# Side-chain swaps in a nanobody directed at a Penicillium DUF124 protein

A surface built largely from β-strands, with aliphatic side chains lying among amides and charges, requires a binder to cover hydrophobic patches while satisfying the polar groups beside them. A DUF124 domain-containing protein from Penicillium posed this problem to a 115-residue nanobody. All structures and outcomes below were computed, and none was measured experimentally.

Target sequence: MPQGTGTLTSDKGRVLGQFEVEGAQYIFVGNLTGFGQSFSIPNADVTYDAADQLHKESEGFEELPMEKDQIELRLKNGVAITGGFDMPFSDSEVKKGTIVGGGGKWLKL

Starting nanobody: QVQLQESGGGLVQAGGSLRLSCAASGSTVSTAFMTWYRQAPGKQREWVATMISDDEIYYASSVEGRFTLSRDNAKNTVYLQMNSLKPEDTAVYYCNLLEGFGKYWGQGTQVTVSS

Modelled complex:
Amino acid sequence: MPQGTGTLTSDKGRVLGQFEVEGAQYIFVGNLTGFGQSFSIPNADVTYDAADQLHKESEGFEELPMEKDQIELRLKNGVAITGGFDMPFSDSEVKKGTIVGGGGKWLKL
Amino acid sequence: QVQLQESGGGLVQAGGSLRLSCAASGSTVSTAFMTWYRQAPGKQREWVATMISDDEIYYASSVEGRFTLSRDNAKNTVYLQMNSLKPEDTAVYYCNLLEGFGKYWGQGTQVTVSS
């Protein structure tokens, strides 16, 4: 069950997310490695065990296989960002065995 | 009620410059996270730049080095200085304000860059 909702965009691997979590606004800033194409996810979800996992210290992503129609970004502390791409990628854009990594941090007002 | 008014858009030749403004009322830009997005016809809305504070500003790869985000707290206004404009920068530019429990959008301002 998602615990927060928002948007996620990547501009050539530079990632910005805006999420509402428990009524508060959060920004996620980060980077992707292994996949350098831009995308937009208008309906992204963030799941977590406790809200203090959404913190301003940088966390790495688990390295996971890339899917053509959705992304899953799992921070090593257990936070996950998931969502379907607005326009799925082709086989030539996401080759079998592509691994995505990177990381990021959360900023709360 | 929070309101955002963008201005400064227009038609400009490639290589030119524009400065967009986003004036806020009902909220304070100095205590908010301020973001610019843009959307071209037939494309998804794209992130452009986000100001967390005067010393913490993030830019999309496509604009870094060409665009500069700043603010004037006395005027409660955020600026996007756009230099070295390219036809691919053509879009409606939207200002976004995040405060603790609110998210607000302006109506957008059109930027058109001709070759």
């Amino acid at each position: 069950m998602p615990q927060g909702t928002g948007t996620l965009t990547s501009d050539k691997g530079r990632v910005l997310g805006q999420f509402e979590v428990e009524g508060a606004q959060y920004i996620f800033v980060g980077n992707l490695t292994g996949f350098g194409q831009s995308f937009s996810i208008p309906n992204a979800d963030v799941t977590y065990d406790a809200a203090d996992q959404l913190h301003k210290e940088s966390e790495g992503f688990e390295e996971l296989p890339m899917e053509k129609d959705q992304i899953e970004l799992r921070l090593k502390n257990g936070v996950a960002i998931t969502g379907g791409f607005d326009m799925p990628f082709s086989d030539s854009e996401v080759k079998k065995g592509t691994i995505v990594g990177g990381g990021g941090k959360w900023l709360k007002l | 009620q929070v309101q955002l008014q963008e201005s400064g858009g227009g038609l400009v030749q490639a290589g030119g410059s524009l400065r967009l403004s986003c004036a806020a009322s009902g909220s304070t830009v100095s205590t908010a996270f301020m973001t610019w997005y843009r959307q071209a016809p037939g494309k998804q809305r794209e992130w452009v730049a986000t100001m967390i504070s005067d010393d913490e500003i993030y830019y999309a790869s496509s604009v870094e080095g060409r665009f500069t985000l700043s603010r004037d707290n006395a005027k409660n206004t955020v600026y996007l200085q756009m230099n070295s404009l390219k036809p691919e920068d053509t879009a409606v530019y939207y200002c976004n304000l995040l405060e603790g429990f609110g998210k607000y959008w302006g109506q957008g301002t059109q930027v058109t860059v001709s070759s």

Residues were numbered sequentially along each chain, without an antibody numbering scheme. Each step applied one or more swaps to the current lead, the best binder up to that point, and was judged against it.

## 1. F33V

Once F33V was introduced, the predicted interaction weakened. In CDR1, Phe33 had lain across target Ile27, Leu107, Lys108 and Leu109, whereas valine reached only Ile27 and Leu109. The smaller side chain probably left this largely hydrophobic patch underfilled, and the starting design remained the lead.

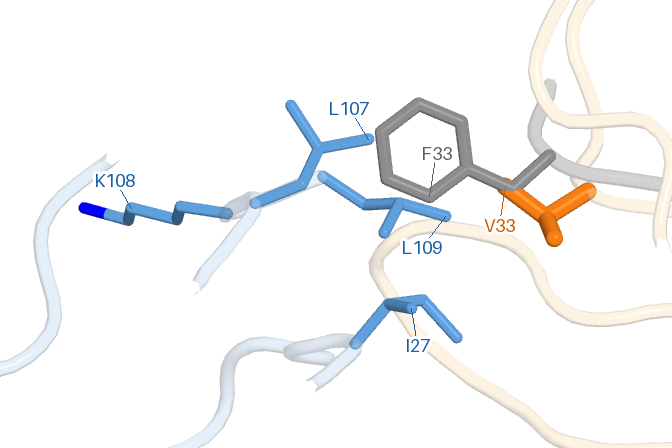
F33V beside target Ile27, Leu107, Lys108 and Leu109, with the old side chain gray, the new one orange and target residues blue. Dashes in these pictures mark polar contacts in a single prediction; the description keeps to bonds found in a majority of the models.

## 2. G102R

For predicted binding, G102R was very harmful. Gly102 in CDR3 had only grazed target Gln25, and the arginine variant could not be placed reliably on the target. The loop may have needed glycine's small size or backbone freedom. The swap was dropped.

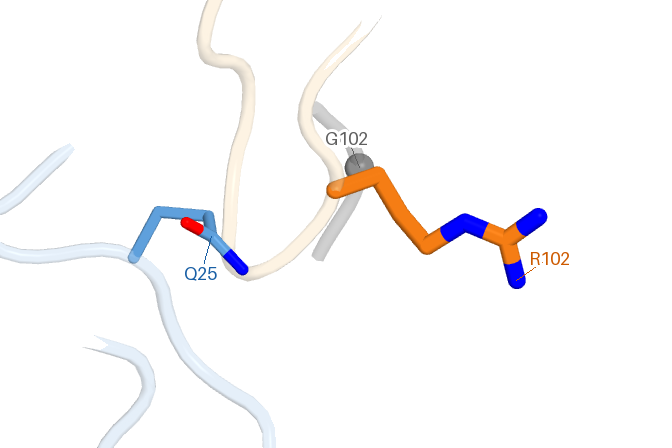
G102R near target Gln25, overlaid on the earlier design's pose.

## 3. F33I

F33I severely destabilized the modelled complex and was discarded. No dependable binding arrangement emerged to replace the ring's contacts with target Ile27 and Leu107 through Leu109. Hydrophobicity alone seemed insufficient here, although the contacts did not explain why isoleucine fared worse than valine.

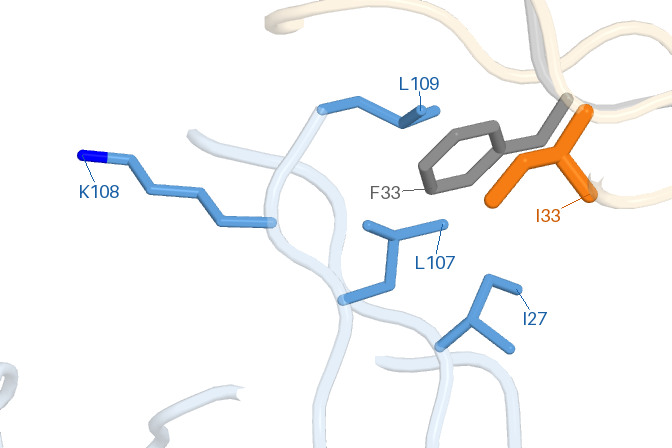
F33I with target Ile27, Leu107, Lys108 and Leu109.

## 4. E56F, Y58K, L98D

For E56F, Y58K and L98D together, the computed verdict was strongly unfavorable, and the lead stood. In CDR2, Glu56 had formed a salt bridge and Tyr58 a hydrogen bond with target Lys105. In CDR3, Leu98 had rested against target Gln18, Gln25 and Ile27. The variant's position was uncertain, but a lysine facing Lys105 and a carboxylate beside Ile27 were both plausible liabilities.

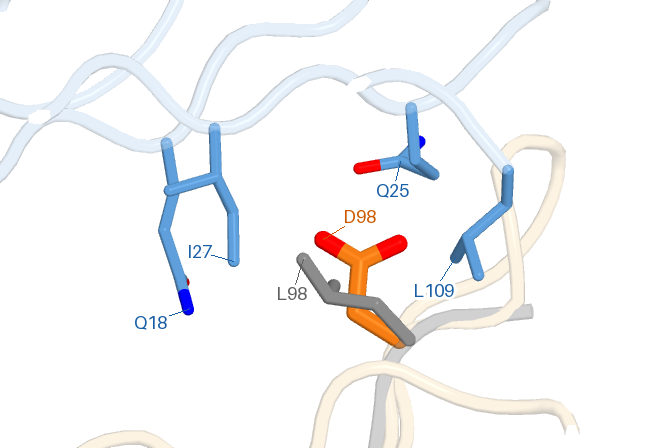
L98D with target Gln18, Gln25, Ile27 and Leu109, overlaid on the earlier design's pose.

## 5. E56Q, N96Y, G100L

The E56Q/N96Y/G100L variant's predicted affinity sank far below that of the current lead. Glu56 had paired with target Lys105, while in CDR3 Asn96 had hydrogen-bonded to target Gln18 and Gly100 to the backbone of target Gln25. With no credible complex, lost charge could not be distinguished from added bulk as the cause. None was kept.

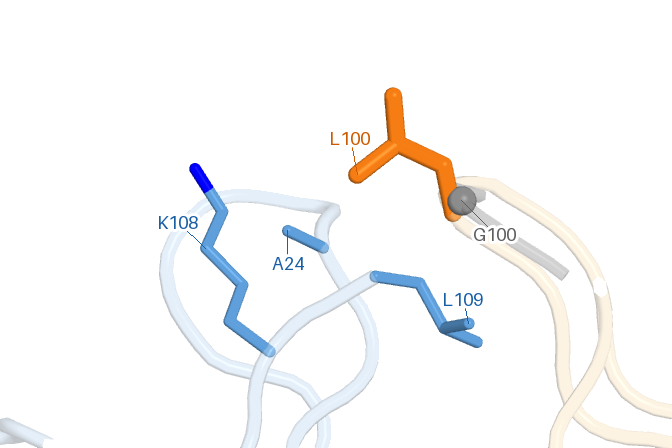
G100L with target Ala24, Lys108 and Leu109, overlaid on the earlier design's pose.

## 6. F33W, T35F, G100R

The F33W/T35F/G100R mutant showed greatly diminished predicted binding and was set aside. Trp33 kept the phenylalanine's contacts and added target Tyr26. Phe35 in CDR1 pressed against target Leu16, Gln18 and Ile27, where threonine had made little contact. However, Arg100 lacked the backbone bond to target Gln25, and binder framework residues Tyr37, Gln44 and Trp47 each lost some contact. The extra bulk may have shifted the nanobody's seating.

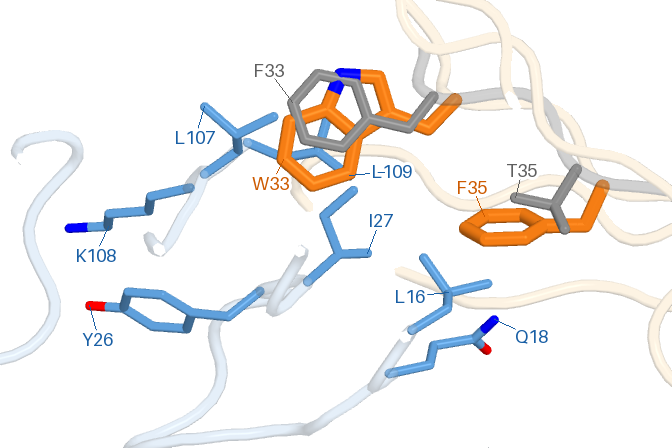
F33W and T35F with target Leu16, Gln18, Tyr26, Ile27 and Leu107 through Leu109.

## 7. F33L, Y58E, L98K

Once F33L, Y58E and L98K were introduced, the predicted interaction weakened sharply, and all were rejected. The set removed the aromatic rings that had met target Leu107 and Val29 and put a charge where binder Leu98 had met target Ile27. Any of these could have mattered, since the variant had no well-defined placement.

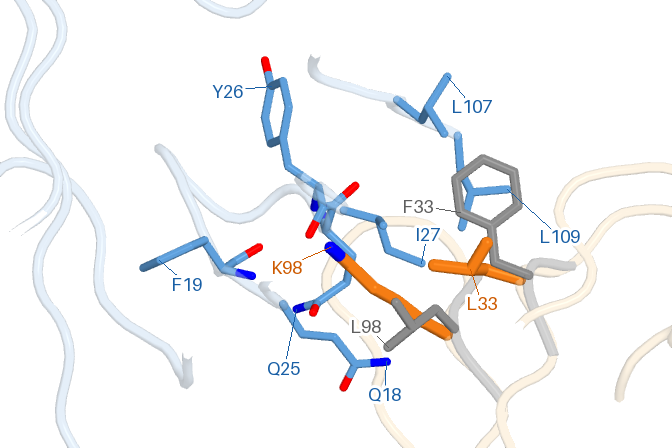
F33L and L98K with target Gln18, Gln25, Ile27, Leu107 and Leu109, overlaid on the earlier design's pose.

## 8. F33Y

For predicted binding, F33Y was beneficial. Tyrosine preserved the ring's contacts with target Ile27, Leu107, Lys108 and Leu109 and added a hydrogen bond to the Lys108 backbone. The hydroxyl probably supplied a polar anchor at no cost in hydrophobic coverage. Elsewhere, binder Gln44 gave up a hydrogen bond to target Asp86 and met Phe39. This variant became the current lead.

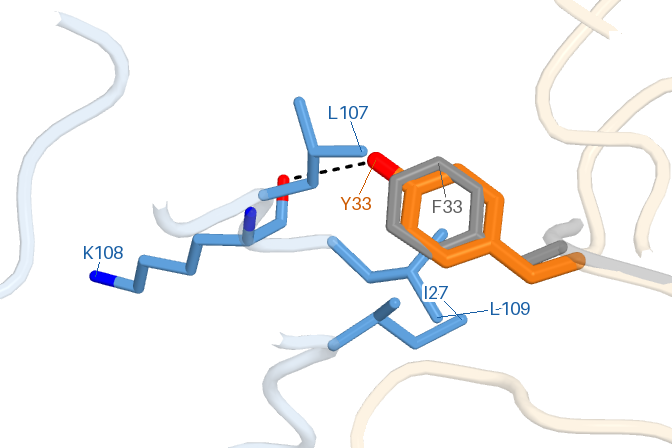
F33Y with target Ile27, Leu107, Lys108 and Leu109.

## 9. T35N

T35N greatly destabilized the computed complex and was not retained. In the current lead, Thr35 hydrogen-bonded to target Gln18. Asparagine can also form such bonds, yet its variant yielded no trustworthy arrangement, suggesting that threonine's compact shape mattered as well as its polarity.

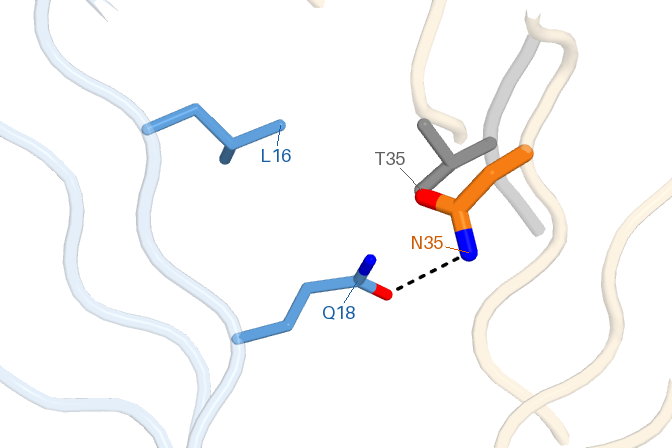
T35N with target Leu16 and Gln18.

## 10. G100K

For G100K, the predicted verdict was favorable, and the swap was carried forward. Lys100 retained glycine's backbone bond to target Gln25 and also leaned against target Leu109, while binder Phe101 lost contact with target Gly23. No salt bridge appeared, so any direct benefit more likely came from nonpolar contact than from charge.

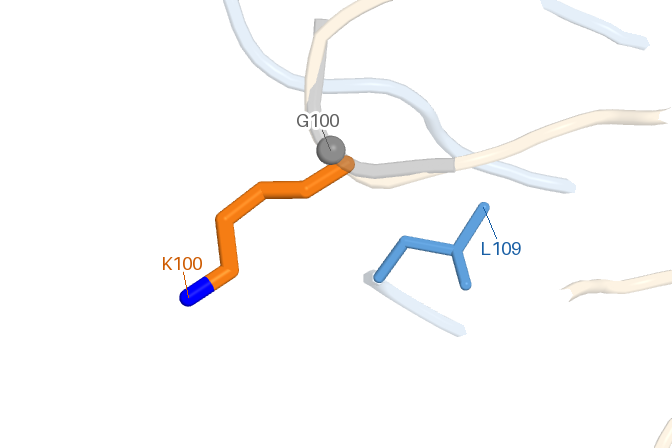
G100K beside target Leu109.

## 11. N96I, F101L, K103N

The N96I/F101L/K103N variant's expected affinity fell far below the current lead's, and these CDR3 swaps were dropped. Phe101 and Lys103 had only skimmed the target, whereas Asn96 had made a hydrogen bond to target Gln18 that an isoleucine side chain cannot form. That loss was a reasonable suspect, but it was not isolated, and the variant could not be positioned with confidence.

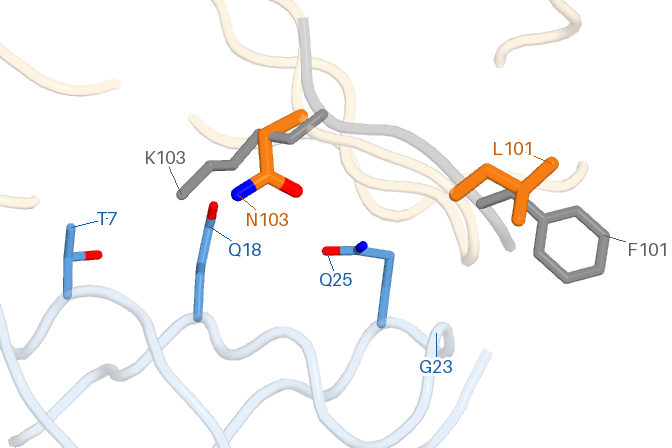
K103N and F101L with target Thr7, Gln18, Gly23 and Gln25, overlaid on the earlier design's pose.

## 12. D55G, E99D, K103P

The D55G/E99D/K103P mutant showed enhanced predicted binding and became the current lead. Position 55 in CDR2 had no persistent target contact before or after, and CDR3 positions 99 and 103 stayed at the fringe, near target Gln25. Binder Gln44 gained contact with target Met87, but the Glu56 salt bridge to target Lys105 disappeared, as did the contacts of binder Thr50 with target Leu16 and binder Leu98 with target Ile27. These changes did not explain the gain. Altered loop conformation was possible, but no single swap could be credited.

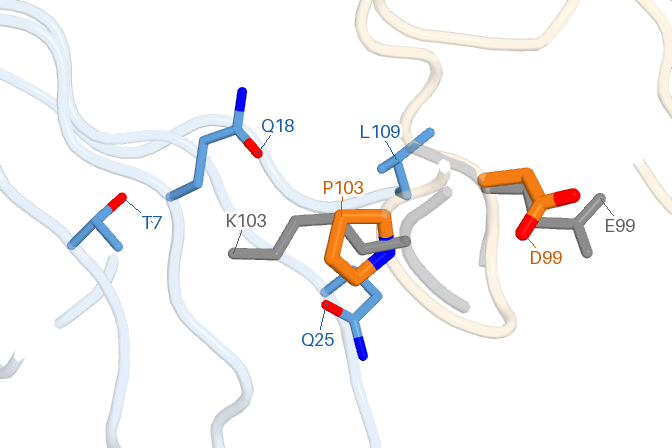
K103P and E99D with target Thr7, Gln18, Gln25 and Leu109.

## 13. A32S

Once A32S was introduced, the modelled interaction persisted essentially unaltered. Alanine and serine at this CDR1 position both merely brushed target Leu109, so the added hydroxyl apparently had little to engage. Ala32 was retained.

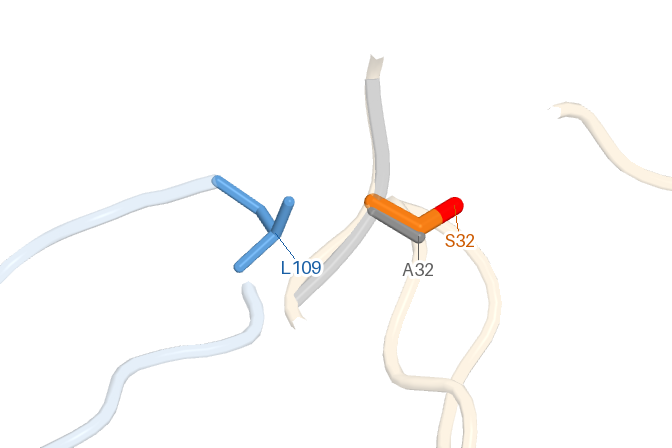
A32S near target Leu109.

## 14. Y58I

For predicted binding, Y58I was highly detrimental. Isoleucine still contacted target Val29 but could not reproduce tyrosine's hydrogen bond to target Lys105. Binder Glu46 also came close to the like-charged target Asp11. The site probably suited a ring with a polar tip, and Tyr58 stayed.

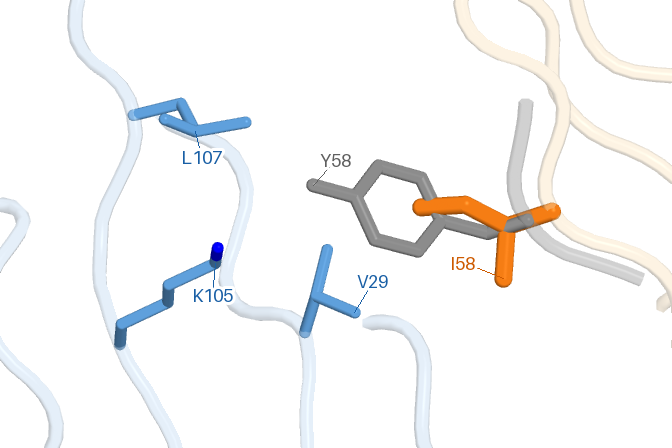
Y58I with target Val29, Lys105 and Leu107.

## 15. Y59W, N96H, D99H

Together, Y59W, N96H and D99H strongly destabilized the predicted complex and were discarded. Trp59 in CDR2 kept the backbone hydrogen bond to target Arg14, His96 still bonded to target Gln18, and His99 remained peripheral. The contacts therefore offered no explanation for the decline.

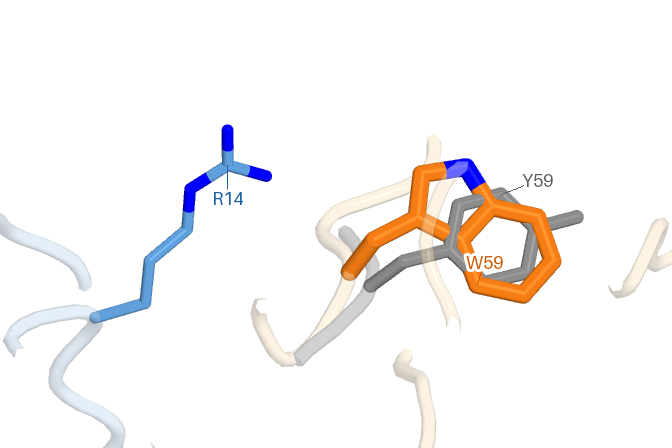
Y59W beside target Arg14.

## 16. T31A

For T31A, the computed verdict was neutral, and the lead was unchanged. Both side chains at this CDR1 position made only glancing contact with target Leu109. The hydrogen bond from binder Tyr58 to target Lys105 was also absent, suggesting that its loss alone had not caused the decline in step 14.

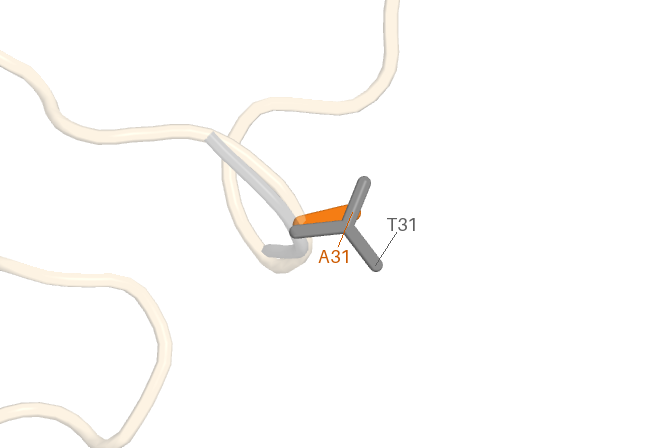
T31A, with no target residue close enough to be drawn.

## 17. Y33E, Y59W, N96S

The Y33E/Y59W/N96S variant's predicted affinity dropped far below the current lead's, and it was rejected. No reliable complex was obtained. Glu33 replaced the ring covering target Ile27, Leu107 and Leu109 with a charge, a likely mismatch. However, the shorter Ser96 might also have missed target Gln18, and Trp59 might have disturbed the backbone bond to target Arg14.

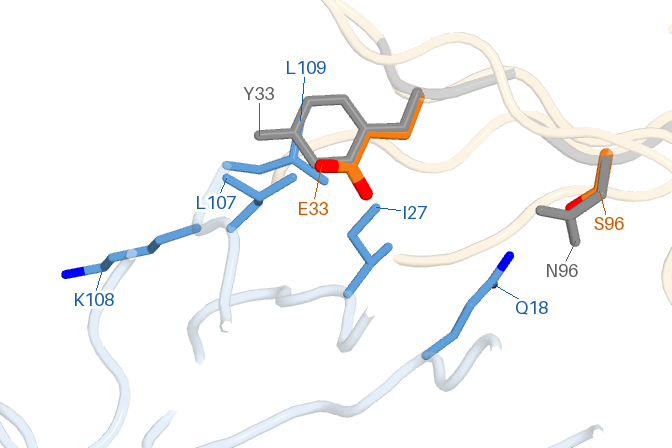
Y33E and N96S with target Gln18, Ile27 and Leu107 through Leu109, overlaid on the earlier design's pose.

## 18. I52N

The I52N mutant showed much diminished predicted binding and was not kept. Ile52 in CDR2 had nestled against target Leu107, whereas asparagine made no lasting contact. Binder Tyr33 also lost its bond to the target Lys108 backbone, and framework contacts shifted. Isoleucine probably both covered Leu107 and helped seat the nearby ring.

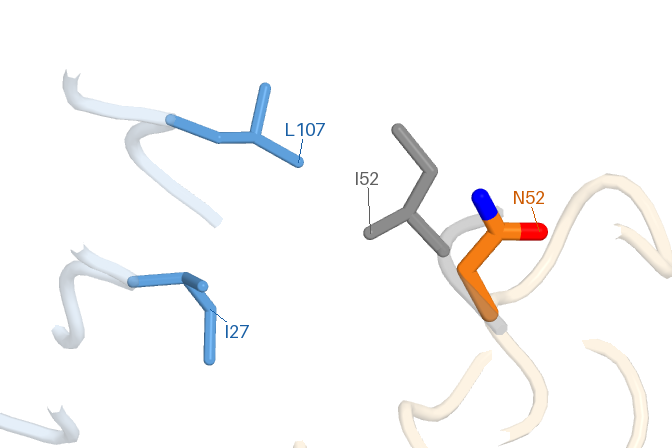
I52N with target Ile27 and Leu107.

## 19. K100S

Once K100S was introduced, the predicted interaction remained about the same, so Lys100 stayed. In this lead, lysine only grazed target Gly23, Gln25 and Leu109, and serine kept the faint contacts with Gly23 and Gln25. Lysine's earlier advantage over glycine thus seemed not to reflect a need for positive charge or a long side chain.

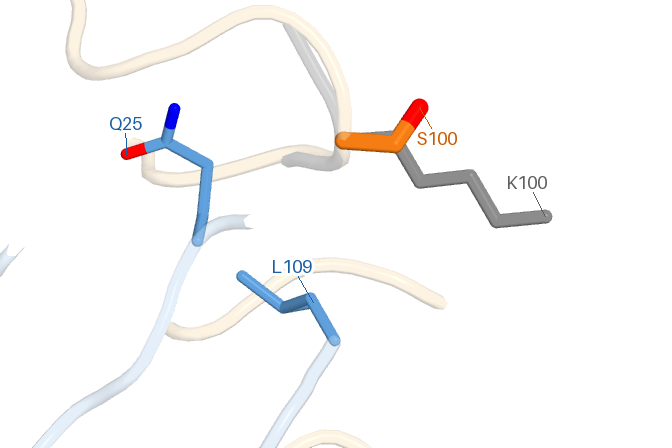
K100S with target Gln25 and Leu109.

## Final design and the preferences of the site

The best design overall came from step 12 and carried F33Y, D55G, E99D, G100K and K103P. It was predicted to bind far better than the starting nanobody, with a confidently modelled interface.

Final nanobody: QVQLQESGGGLVQAGGSLRLSCAASGSTVSTAYMTWYRQAPGKQREWVATMISDGEIYYASSVEGRFTLSRDNAKNTVYLQMNSLKPEDTAVYYCNLLDKFGPYWGQGTQVTVSS

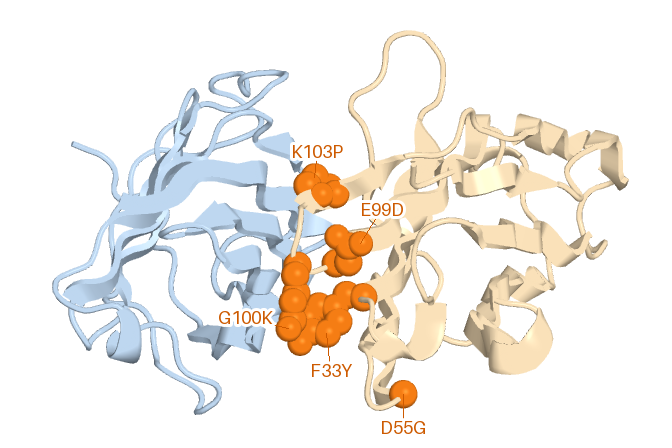
The final complex, with the target pale blue, the binder pale orange and side chains differing from the start as orange spheres.

The predictions favored an aromatic ring at binder position 33 over target Ile27, Leu107 and Leu109, preferably tyrosine, which also bonded to the Lys108 backbone. They favored hydrophobic Ile52 against target Leu107 and Tyr58 beside target Val29 and Lys105. Around target Gln18, they supported keeping compact, polar Thr35 and Asn96, although position 96 was varied only in combinations. The same caveat applied to Leu98, which lay against target Gln25 and Leu109.

The binder framework also carried much of the modelled interface, although it was never varied. Tyr37 bonded to target Gln18, Gln44 to the backbone of target Ser38 and Ser40, and Trp47 covered target Arg14 and Leu16. Binder residues 59 to 62 engaged target Asp11 and Arg14, the latter also forming a salt bridge with binder Glu64.

Binder positions 31, 32 and 100 tolerated the small side chains tried there. The predictions argued against aliphatic residues at 33 or 58, asparagine at 35 or 52, and arginine in place of Gly102. Less directly, they discouraged placing charges on the hydrophobic patch or adding several bulky side chains at once.